Mutating a minibinder against SecB

The target is the protein export chaperone SecB from Flavobacteriales. Its binding site is mainly a stretch of β-strands with neighboring loops, where nonpolar and charged side chains lie close together.

Target sequence: MKSELNFIDFIVPRFLFEKGHYEKSDNPVKIKPKAVISRSKNQFHINMDIELIDNENDFKLKMFCIGIFHFETESEDHLLSFLSLNGPAIVFPYVRSFISSVTALSGFDTITLPTMNLSGFKDELIKGLVDIDNQTES

Starting binder, 72 residues: NIPIKNMTLKQKEEALEEFVEIAKGFPRKLNAAEIYQEIEKFVKKAHPDDEEDDVRELVAILHFRYYDKYMN

The two are predicted to dock like this:
């Protein structure tokens, strides 16, 4: 059984980095992932809506990004693993690098997204999966 | 206007076709990130009272379909 996952593109439609005093947050890192798939087109997108608030360094960062993938597999289990595990694992280094690069050039301290257990997004991605081929109302 | 959570597949396809007509009027060819921004504006204008999560989902669906059909 041949299974392939191809990372096609990474885009960032929105990015905001703002210095200022922000209230202390119990959850300083918020990431909301969403997957959209068409099995008939062998394509899925992973969206990530990211918010970082750092009270010690007085900044707020918001980023929205999209990872675009093509896939080839006859296994539903492999496909679900692609969109819920492999895809996020491919996208996250791009997010980390983008944030680090932008903040490093800003004249402030470089901000690096902390190491995260990406397997924690698996259930959210699968439960919230939007399947374009099955958007039917009778 | 129909709440996003109640839109049918046909209604979502009609929304995409309406956006495509708007996109023909852009002064230049937009990239995928710019198209996302324009779709977001289009959806928010058409559905100003819908919840943010519903808006985000429709935008994601329309952007996927536009990307697949016209930007591939």
């Amino acid at each position: 059984m041949k299974s392939e996952l191809n990372f096609i593109d990474f885009i960032v439609p929105r990015f905001l980095f703002e210095k200022g005093h922000y209230e202390k947050s119990d959850n300083p890192v918020k990431i909301k992932p969403k997957a959209v798939i068409s099995r008939s087109k062998n394509q899925f997108h992973i969206n990530m809506d990211i918010e970082l608030i750092d009270n010690e360094n007085d900044f707020k960062l918001k980023m929205f990004c999209i990872g675009i993938f093509h896939f080839e597999t006859e296994s539903e289990d492999h496909l679900l693993s692609f969109l819920s595990l492999n895809g996020p694992a491919i996208v996250f280094p791009y997010v980390r690098s983008f944030i680090s690069s932008v903040t490093a050039l800003s004249g402030f301290d470089t901000i690096t997204l902390p190491t995260m257990n990406l397997s924690g997004f698996k259930d959210e991605l699968i439960k919230g999966l939007v399947d374009i081929d099955n958007q039917t109302e009778s | 206007n129909i709440p996003i959570k109640n839109m049918t597949l046909k209604q979502k396809e009609e929304a995409l076709e309406e956006f495509v007509e708007i996109a023909k009027g852009f002064p230049r060819k937009l990239n995928a990130a710019e198209i996302y921004q324009e779709i977001e504006k289009f959806v928010k204008k058409a559905h100003p009272d819908d919840e943010e999560d519903d808006v985000r989902e429709l935008v994601a669906i329309l952007h996927f379909r536009y990307y697949d059909k016209y930007m591939n």

The binder meets the site mostly through its second and third helices. Nothing here is measured in a lab: structures and effects alike are computed predictions. Each variant is compared with the parent sequence, the best design so far, and its mutations are kept only if it improves on that parent. Mutations always refer to the binder, and target residues are labeled as such.

1. The first variant combines A32F and H63L. A32, in helix 2, touches target I11, while H63, in helix 3, grazes target I11, H45 and I66. The pair is predicted to be harmless but brings no gain, so it is dropped. F32 spreads over target I11, H45, I66 and I68, and L63 meets target I66. Losses elsewhere, including the hydrogen bond from binder K12 to target Q135, may offset the added packing.

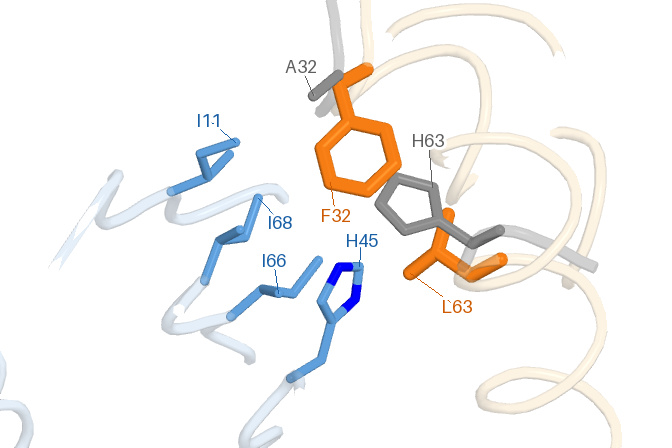
A32F and H63L beside target I11, H45, I66 and I68, with old side chains in gray, new ones in orange and target residues in blue. The close-ups each come from a single predicted structure, whose polar contacts are dashed; the text counts only contacts that most of the models share.

2. Q37Y and E40Q alter two polar residues of helix 2. Q37 hydrogen-bonds to the backbone of target P13, and E40 forms a salt bridge with target R14. These mutations are predicted to destabilize the complex. Y37 finds no steady partner, Q40 hardly reaches the arginine, and binder K44 now sits near that positive charge. Giving up two matched polar interactions is the likely cost.

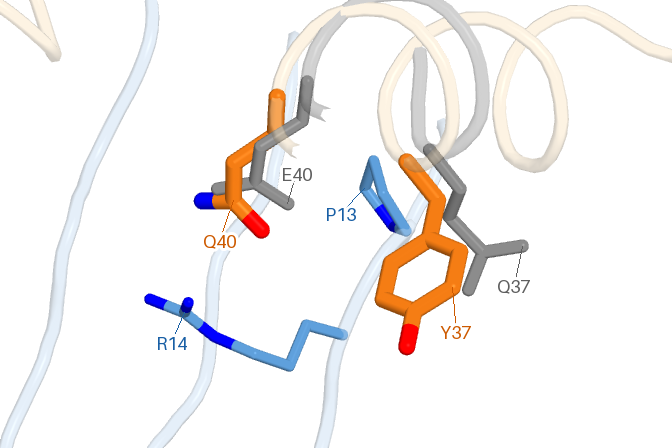
Q37Y and E40Q with target P13 and R14.

3. Y36E replaces a helix 2 ring lying against target P13, F64 and I66, and E57N replaces a helix 3 acid that pairs with target K34 and touches target V130. Together they are predicted to be harmful. E36 gains a salt bridge to target R14 but loses target I66, while N57 keeps only a hydrogen bond to target K34. The new charge pair probably cannot repay the lost nonpolar contact.

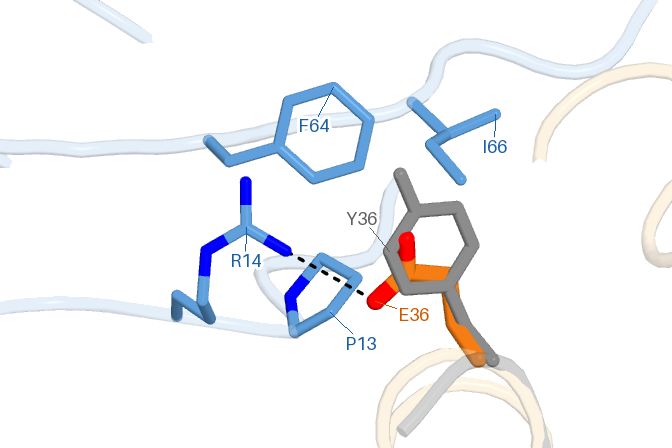
Y36E among target P13, R14, F64 and I66.

4. Y36I changes the same tyrosine, alongside I61T in helix 3, where the isoleucine rests against target V130. The variant is predicted to destabilize the complex severely. The binder can no longer be placed reliably, so there are no new contacts to read. Shrinking nonpolar contacts on both helices at once may remove too much support.

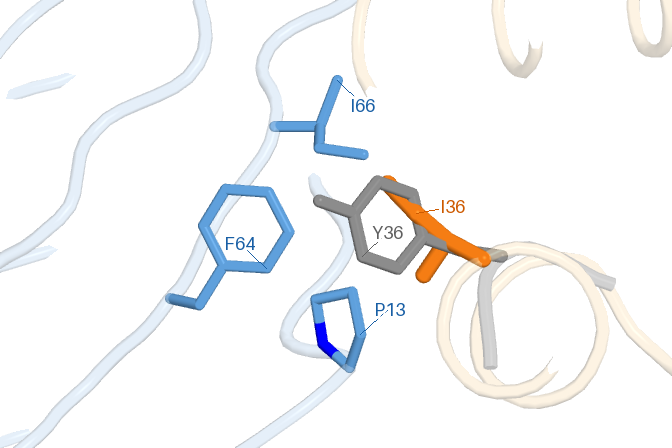
Y36I with target P13, F64 and I66.

5. F64D and Y67V change two rings on helix 3. Binder F64 nestles among target V36, I37, S38, Q43, F44, H45 and I132, and Y67 leans on target H45 and I68. The pair is predicted to be very harmful, leaving no trustworthy binding arrangement. Aspartate is probably too small to fill the phenylalanine's space, and its charge would be costly to bury.

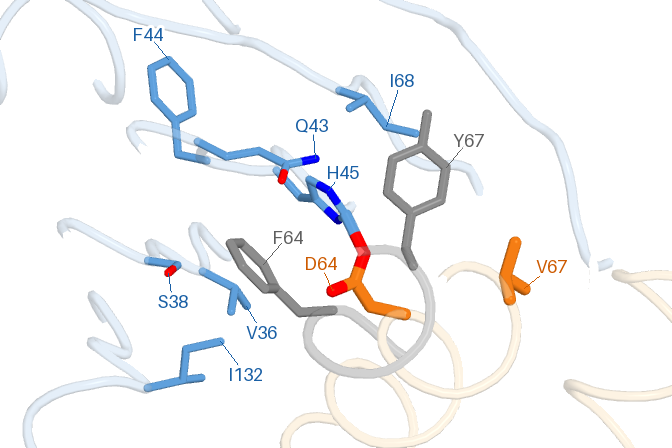
F64D and Y67V with target V36, S38, Q43, F44, H45, I68 and I132.

6. F64V and Y67V exchange those same rings, with their broad contacts around target H45, for two small nonpolar side chains. Again the complex is predicted to be greatly destabilized, and the binder's placement is uncertain. Since no charge is introduced this time, lost bulk looks like the common problem.

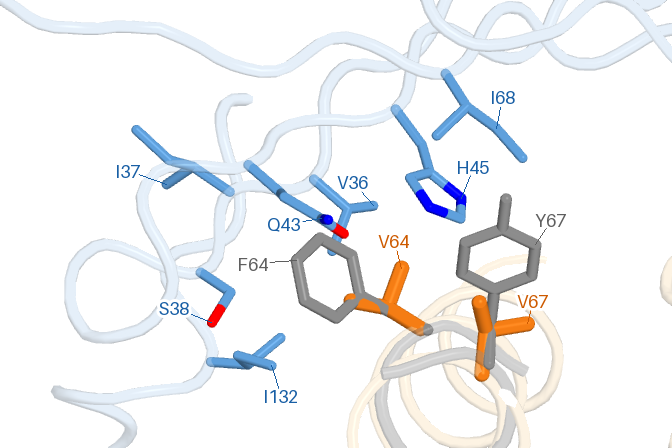
F64V and Y67V with target V36, I37, S38, Q43, H45, I68 and I132.

7. Q37L replaces the glutamine bonded to the backbone of target P13, and I61L reshapes the side chain against target V130. This combination is predicted to be harmful. L37 still touches the proline but cannot hydrogen-bond through its side chain. L61 shifts to target I132, and binder F64 loses target F44. Either the missing bond or the altered fit could be responsible.

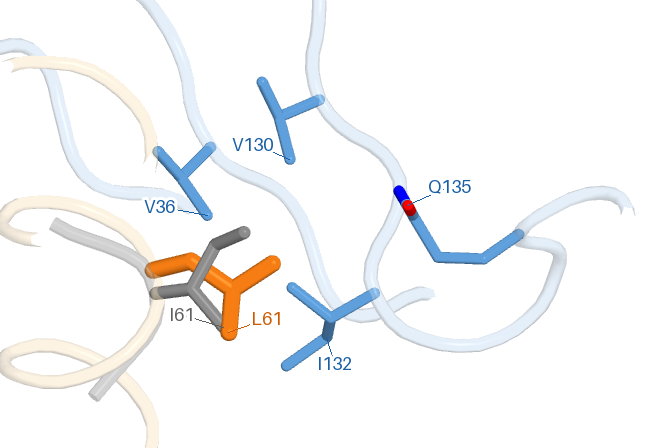
I61L with target V36, V130, I132 and Q135.

8. A60Q and N72Y enlarge two lightly engaged residues: A60 in helix 3 skims target V36 and N47, and the terminal N72 brushes target H70. The mutations are predicted to destabilize the complex. Yet Q60 hydrogen-bonds to target N47 and touches target F64, and Y72 reaches target I8. These added contacts do not explain the decline.

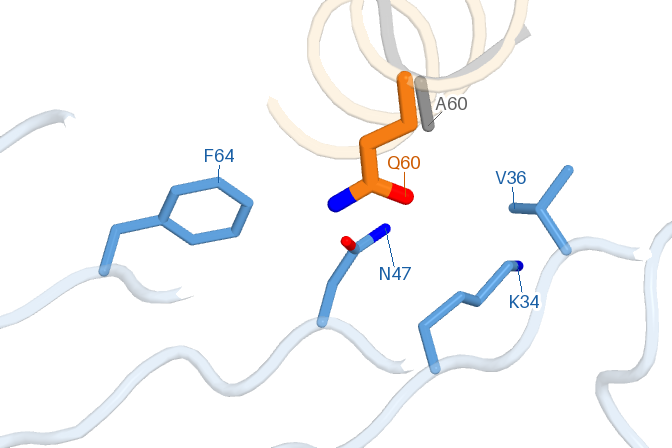
A60Q near target K34, V36, N47 and F64.

9. R56Y changes a helix 3 arginine salt-bridged to target D49, and Y67I changes the ring against target H45 and I68. The swap is predicted to be harmless, with no benefit to carry forward. Y56 has no lasting contact, and I67 only grazes the tyrosine's partners. Both original interactions seem dispensable here, which points to binder F64 as the main loss in variants 5 and 6, although those use valine at 67.

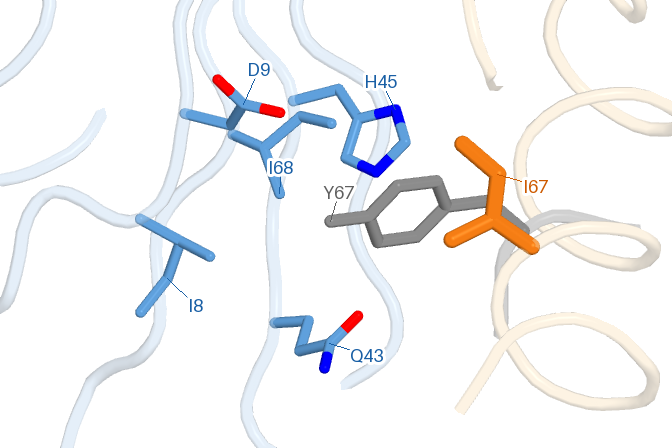
Y67I with target I8, D9, Q43, H45 and I68.

10. D53E and R65L both fall in helix 3, where D53 has no steady target partner and R65 lies against target I132. The pair is predicted to stabilize the complex greatly and becomes the parent sequence. E53 just reaches target K34, and L65 keeps the contact with target I132. Binder Y67 and N72 gain hydrogen bonds to target D9 and H70, respectively, while E57 loses its salt bridge. Leucine plausibly suits a nonpolar neighbor better and removes a positive charge near target K41, but neither mutation is tested alone.

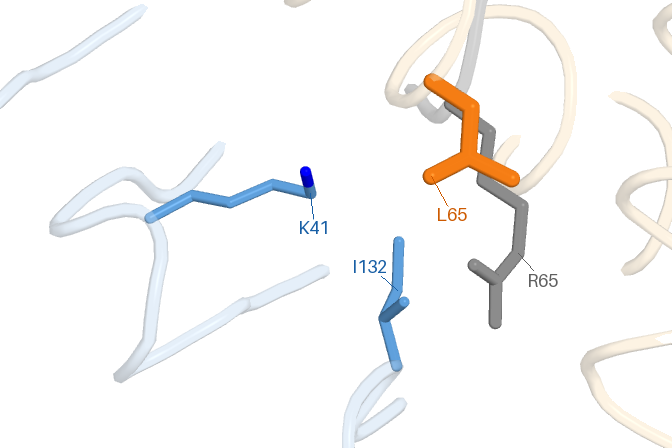
R65L beside target K41 and I132.

11. E57D shortens the glutamate touching target V130. D68N neutralizes a helix 3 aspartate that salt-bridges to target K41 and hydrogen-bonds to target Q43. Against the new parent, they are predicted to be harmful. D57 pairs with target K34 but leaves the valine, and N68 keeps the hydrogen bond but not the salt bridge. The recently gained bonds from binder Y67 and N72 also vanish, so the cost may be spread along the helix.

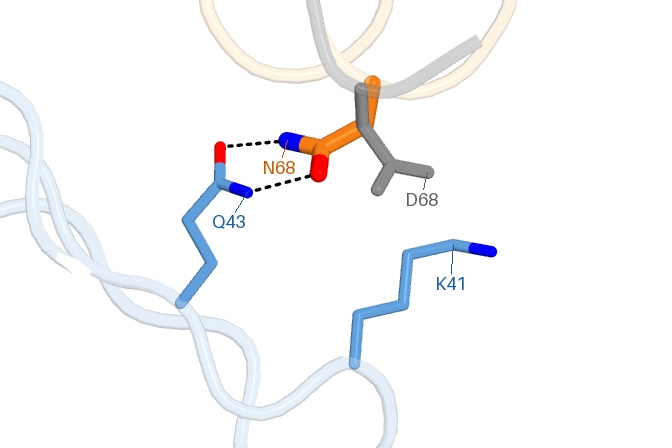
D68N with target K41 and Q43.

12. A33M lengthens a helix 2 alanine that meets target P13, and D68F replaces the acid engaging target K41 and Q43. The complex is predicted to be destabilized. M33 adds contact with target V12, while F68 touches both of the aspartate's partners but forms neither polar interaction. As in variant 11, losing the negative charge beside the lysine is a plausible cause.

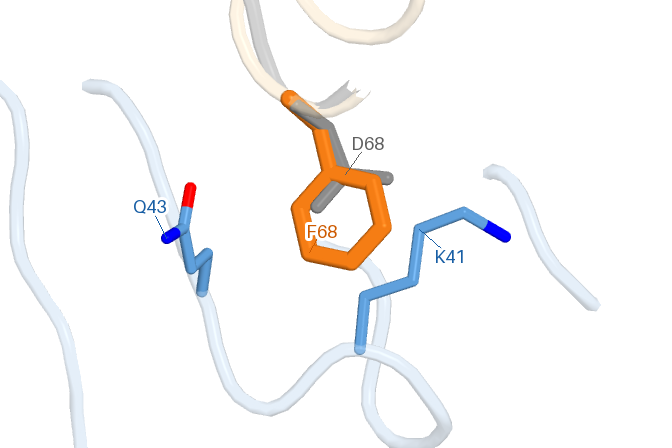
D68F with target K41 and Q43.

13. A32L and A33V enlarge the adjacent alanines facing target I11 and P13. Their joint effect is predicted to be harmful. L32 keeps target I11, V33 touches both residues, and binder Y67 loses its bond to target D9. Because A32F is tolerated in variant 1 and both variants enlarging A33 decline, crowding at position 33 is the likelier explanation.

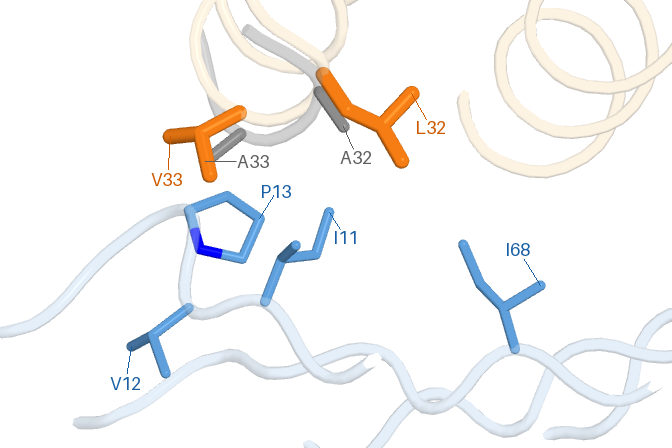
A32L and A33V with target I11, V12, P13 and I68.

14. T8L alters a loop residue lying along target T136, E137 and S138. It comes with R56Y, whose arginine in this parent sits near the like-charged target K32. The variant is predicted to be harmless, and the parent stays. L8 keeps target T136 and E137, Y56 again has no steady partner, and binder L9 loses a backbone hydrogen bond to target T136. These peripheral contacts appear to matter little.

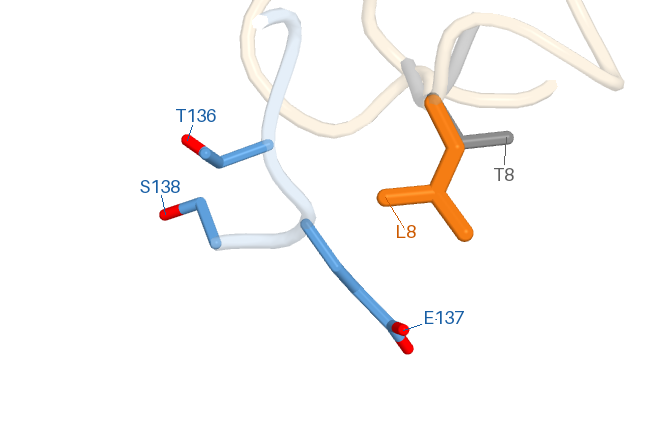
T8L along target T136, E137 and S138.

15. R56K changes that same arginine near target K32, and E57M changes the glutamate against target V130. Stability is predicted to be essentially unchanged, so neither is kept. K56 forms a salt bridge with target D49, M57 preserves the valine contact, and binder L65 slips away from target I132. Set beside the shorter N57 and D57, methionine suggests that reach matters more than charge at 57.

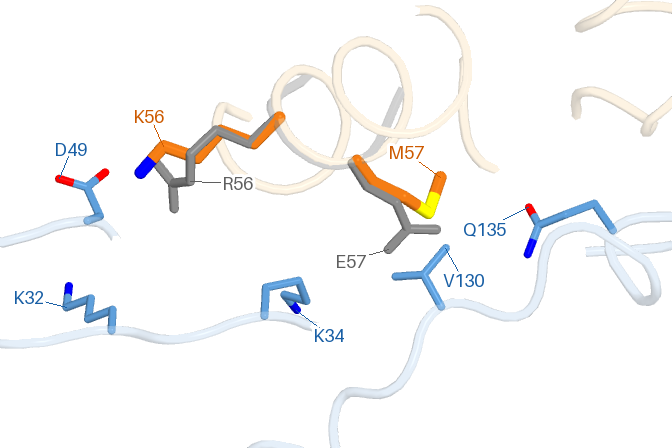
R56K and E57M with target K32, K34, D49, V130 and Q135.

16. A60D and H63F change two helix 3 residues that only skim the site, A60 at target V36 and N47, and H63 at target I11, H45 and I66. The pair is predicted to be helpful and joins the parent sequence. D60 hydrogen-bonds to target N47, and F63 settles against all three of the histidine's neighbors. The nonpolar ring probably suits the two isoleucines, while the bond alone may not suffice, since Q60 also makes it in variant 8. The credit cannot be divided with certainty.

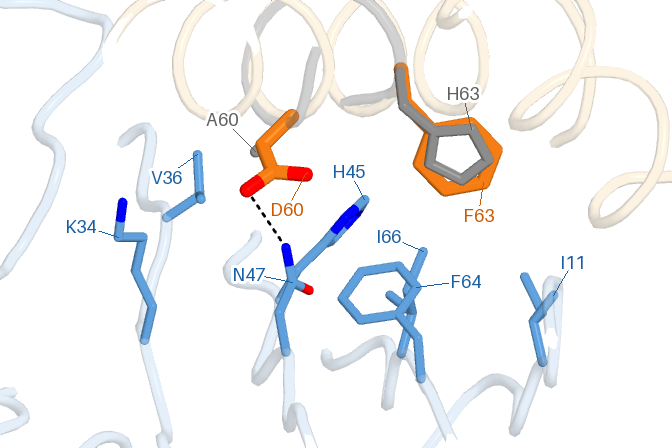
A60D and H63F with target I11, K34, V36, H45, N47, F64 and I66.

17. K12A trims a helix 1 lysine hydrogen-bonded to target Q135, and L65Y enlarges the leucine against target I132. Together they are predicted to be very harmful. A12 has no steady contact, Y65 extends to target K41, and binder A33 and Y67 lose target P13 and I11, respectively. The lysine's bond also disappears in variant 1 without net harm, so the larger ring may share the blame by shifting the binder.

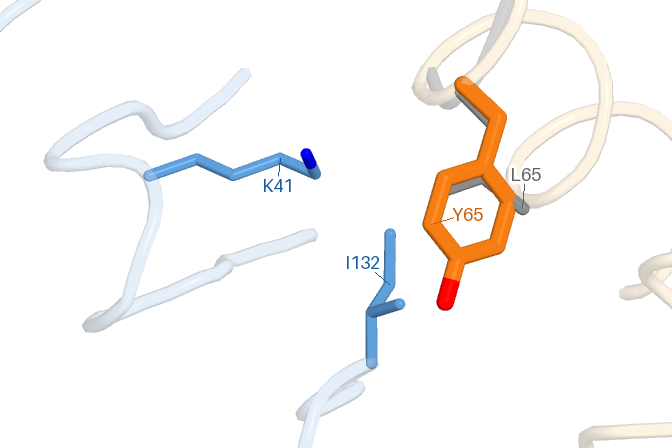
L65Y beside target K41 and I132.

18. F64L accompanies L65Y, changing the ring cradled between target V36, H45 and I132 and the neighboring leucine that touches target I132. The mutations are predicted to destabilize the complex. L64 keeps most of the ring's partners but loses target S38 and F44, and Y65 again reaches target K41. Leucine seems to fill the space better than valine or aspartate, though its own cost cannot be separated from the tyrosine's.

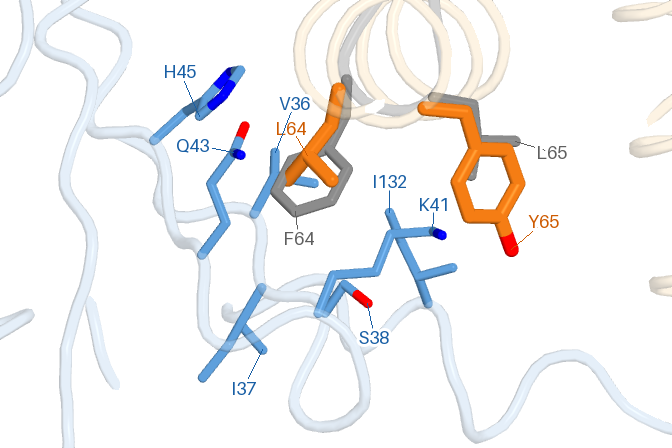
F64L and L65Y with target V36, I37, S38, K41, Q43, H45 and I132.

The best design is variant 16, carrying D53E, A60D, H63F and R65L. Its interface is modelled with confidence and is predicted to be much more stable than the starting one.

Final sequence: NIPIKNMTLKQKEEALEEFVEIAKGFPRKLNAAEIYQEIEKFVKKAHPDDEEEDVRELVDILFFLYYDKYMN

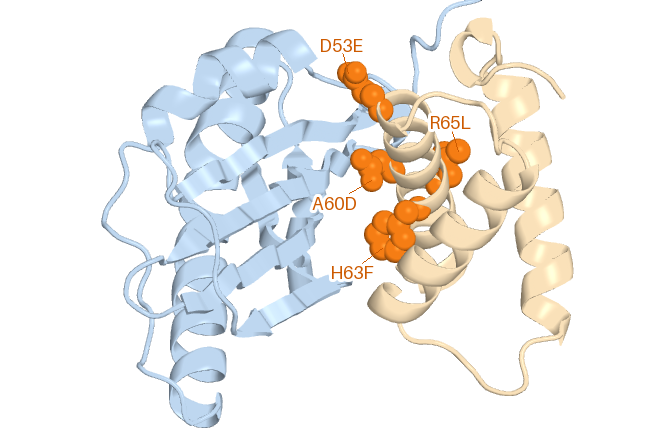
The whole final complex, with the target in pale blue, the binder in pale orange and side chains that differ from the start as orange spheres.

For this target, the predictions favor a binder built around large, well-fitted side chains: F64 against the target strand residues V36 to S38 and Q43 to H45, Y36 against target P13, F64 and I66, and F63 over target I11, H45 and I66. Nonpolar I61 and L65 cover target V130 and I132. Around these, the favored polar residues are Q37 for the backbone of target P13, E40 for target R14, D60 for target N47 and D68 for target K41, with E53 near target K34 and K12 beside target Q135.

Binder positions 8 and 56 appear permissive, and 67 tolerates isoleucine in the starting design. The predictions argue against shrinking 36, 57 or 64, enlarging 33, placing tyrosine at 65, or giving up the polar interactions of 37, 40 and 68. Because all mutations come in pairs, each of these preferences is an inference.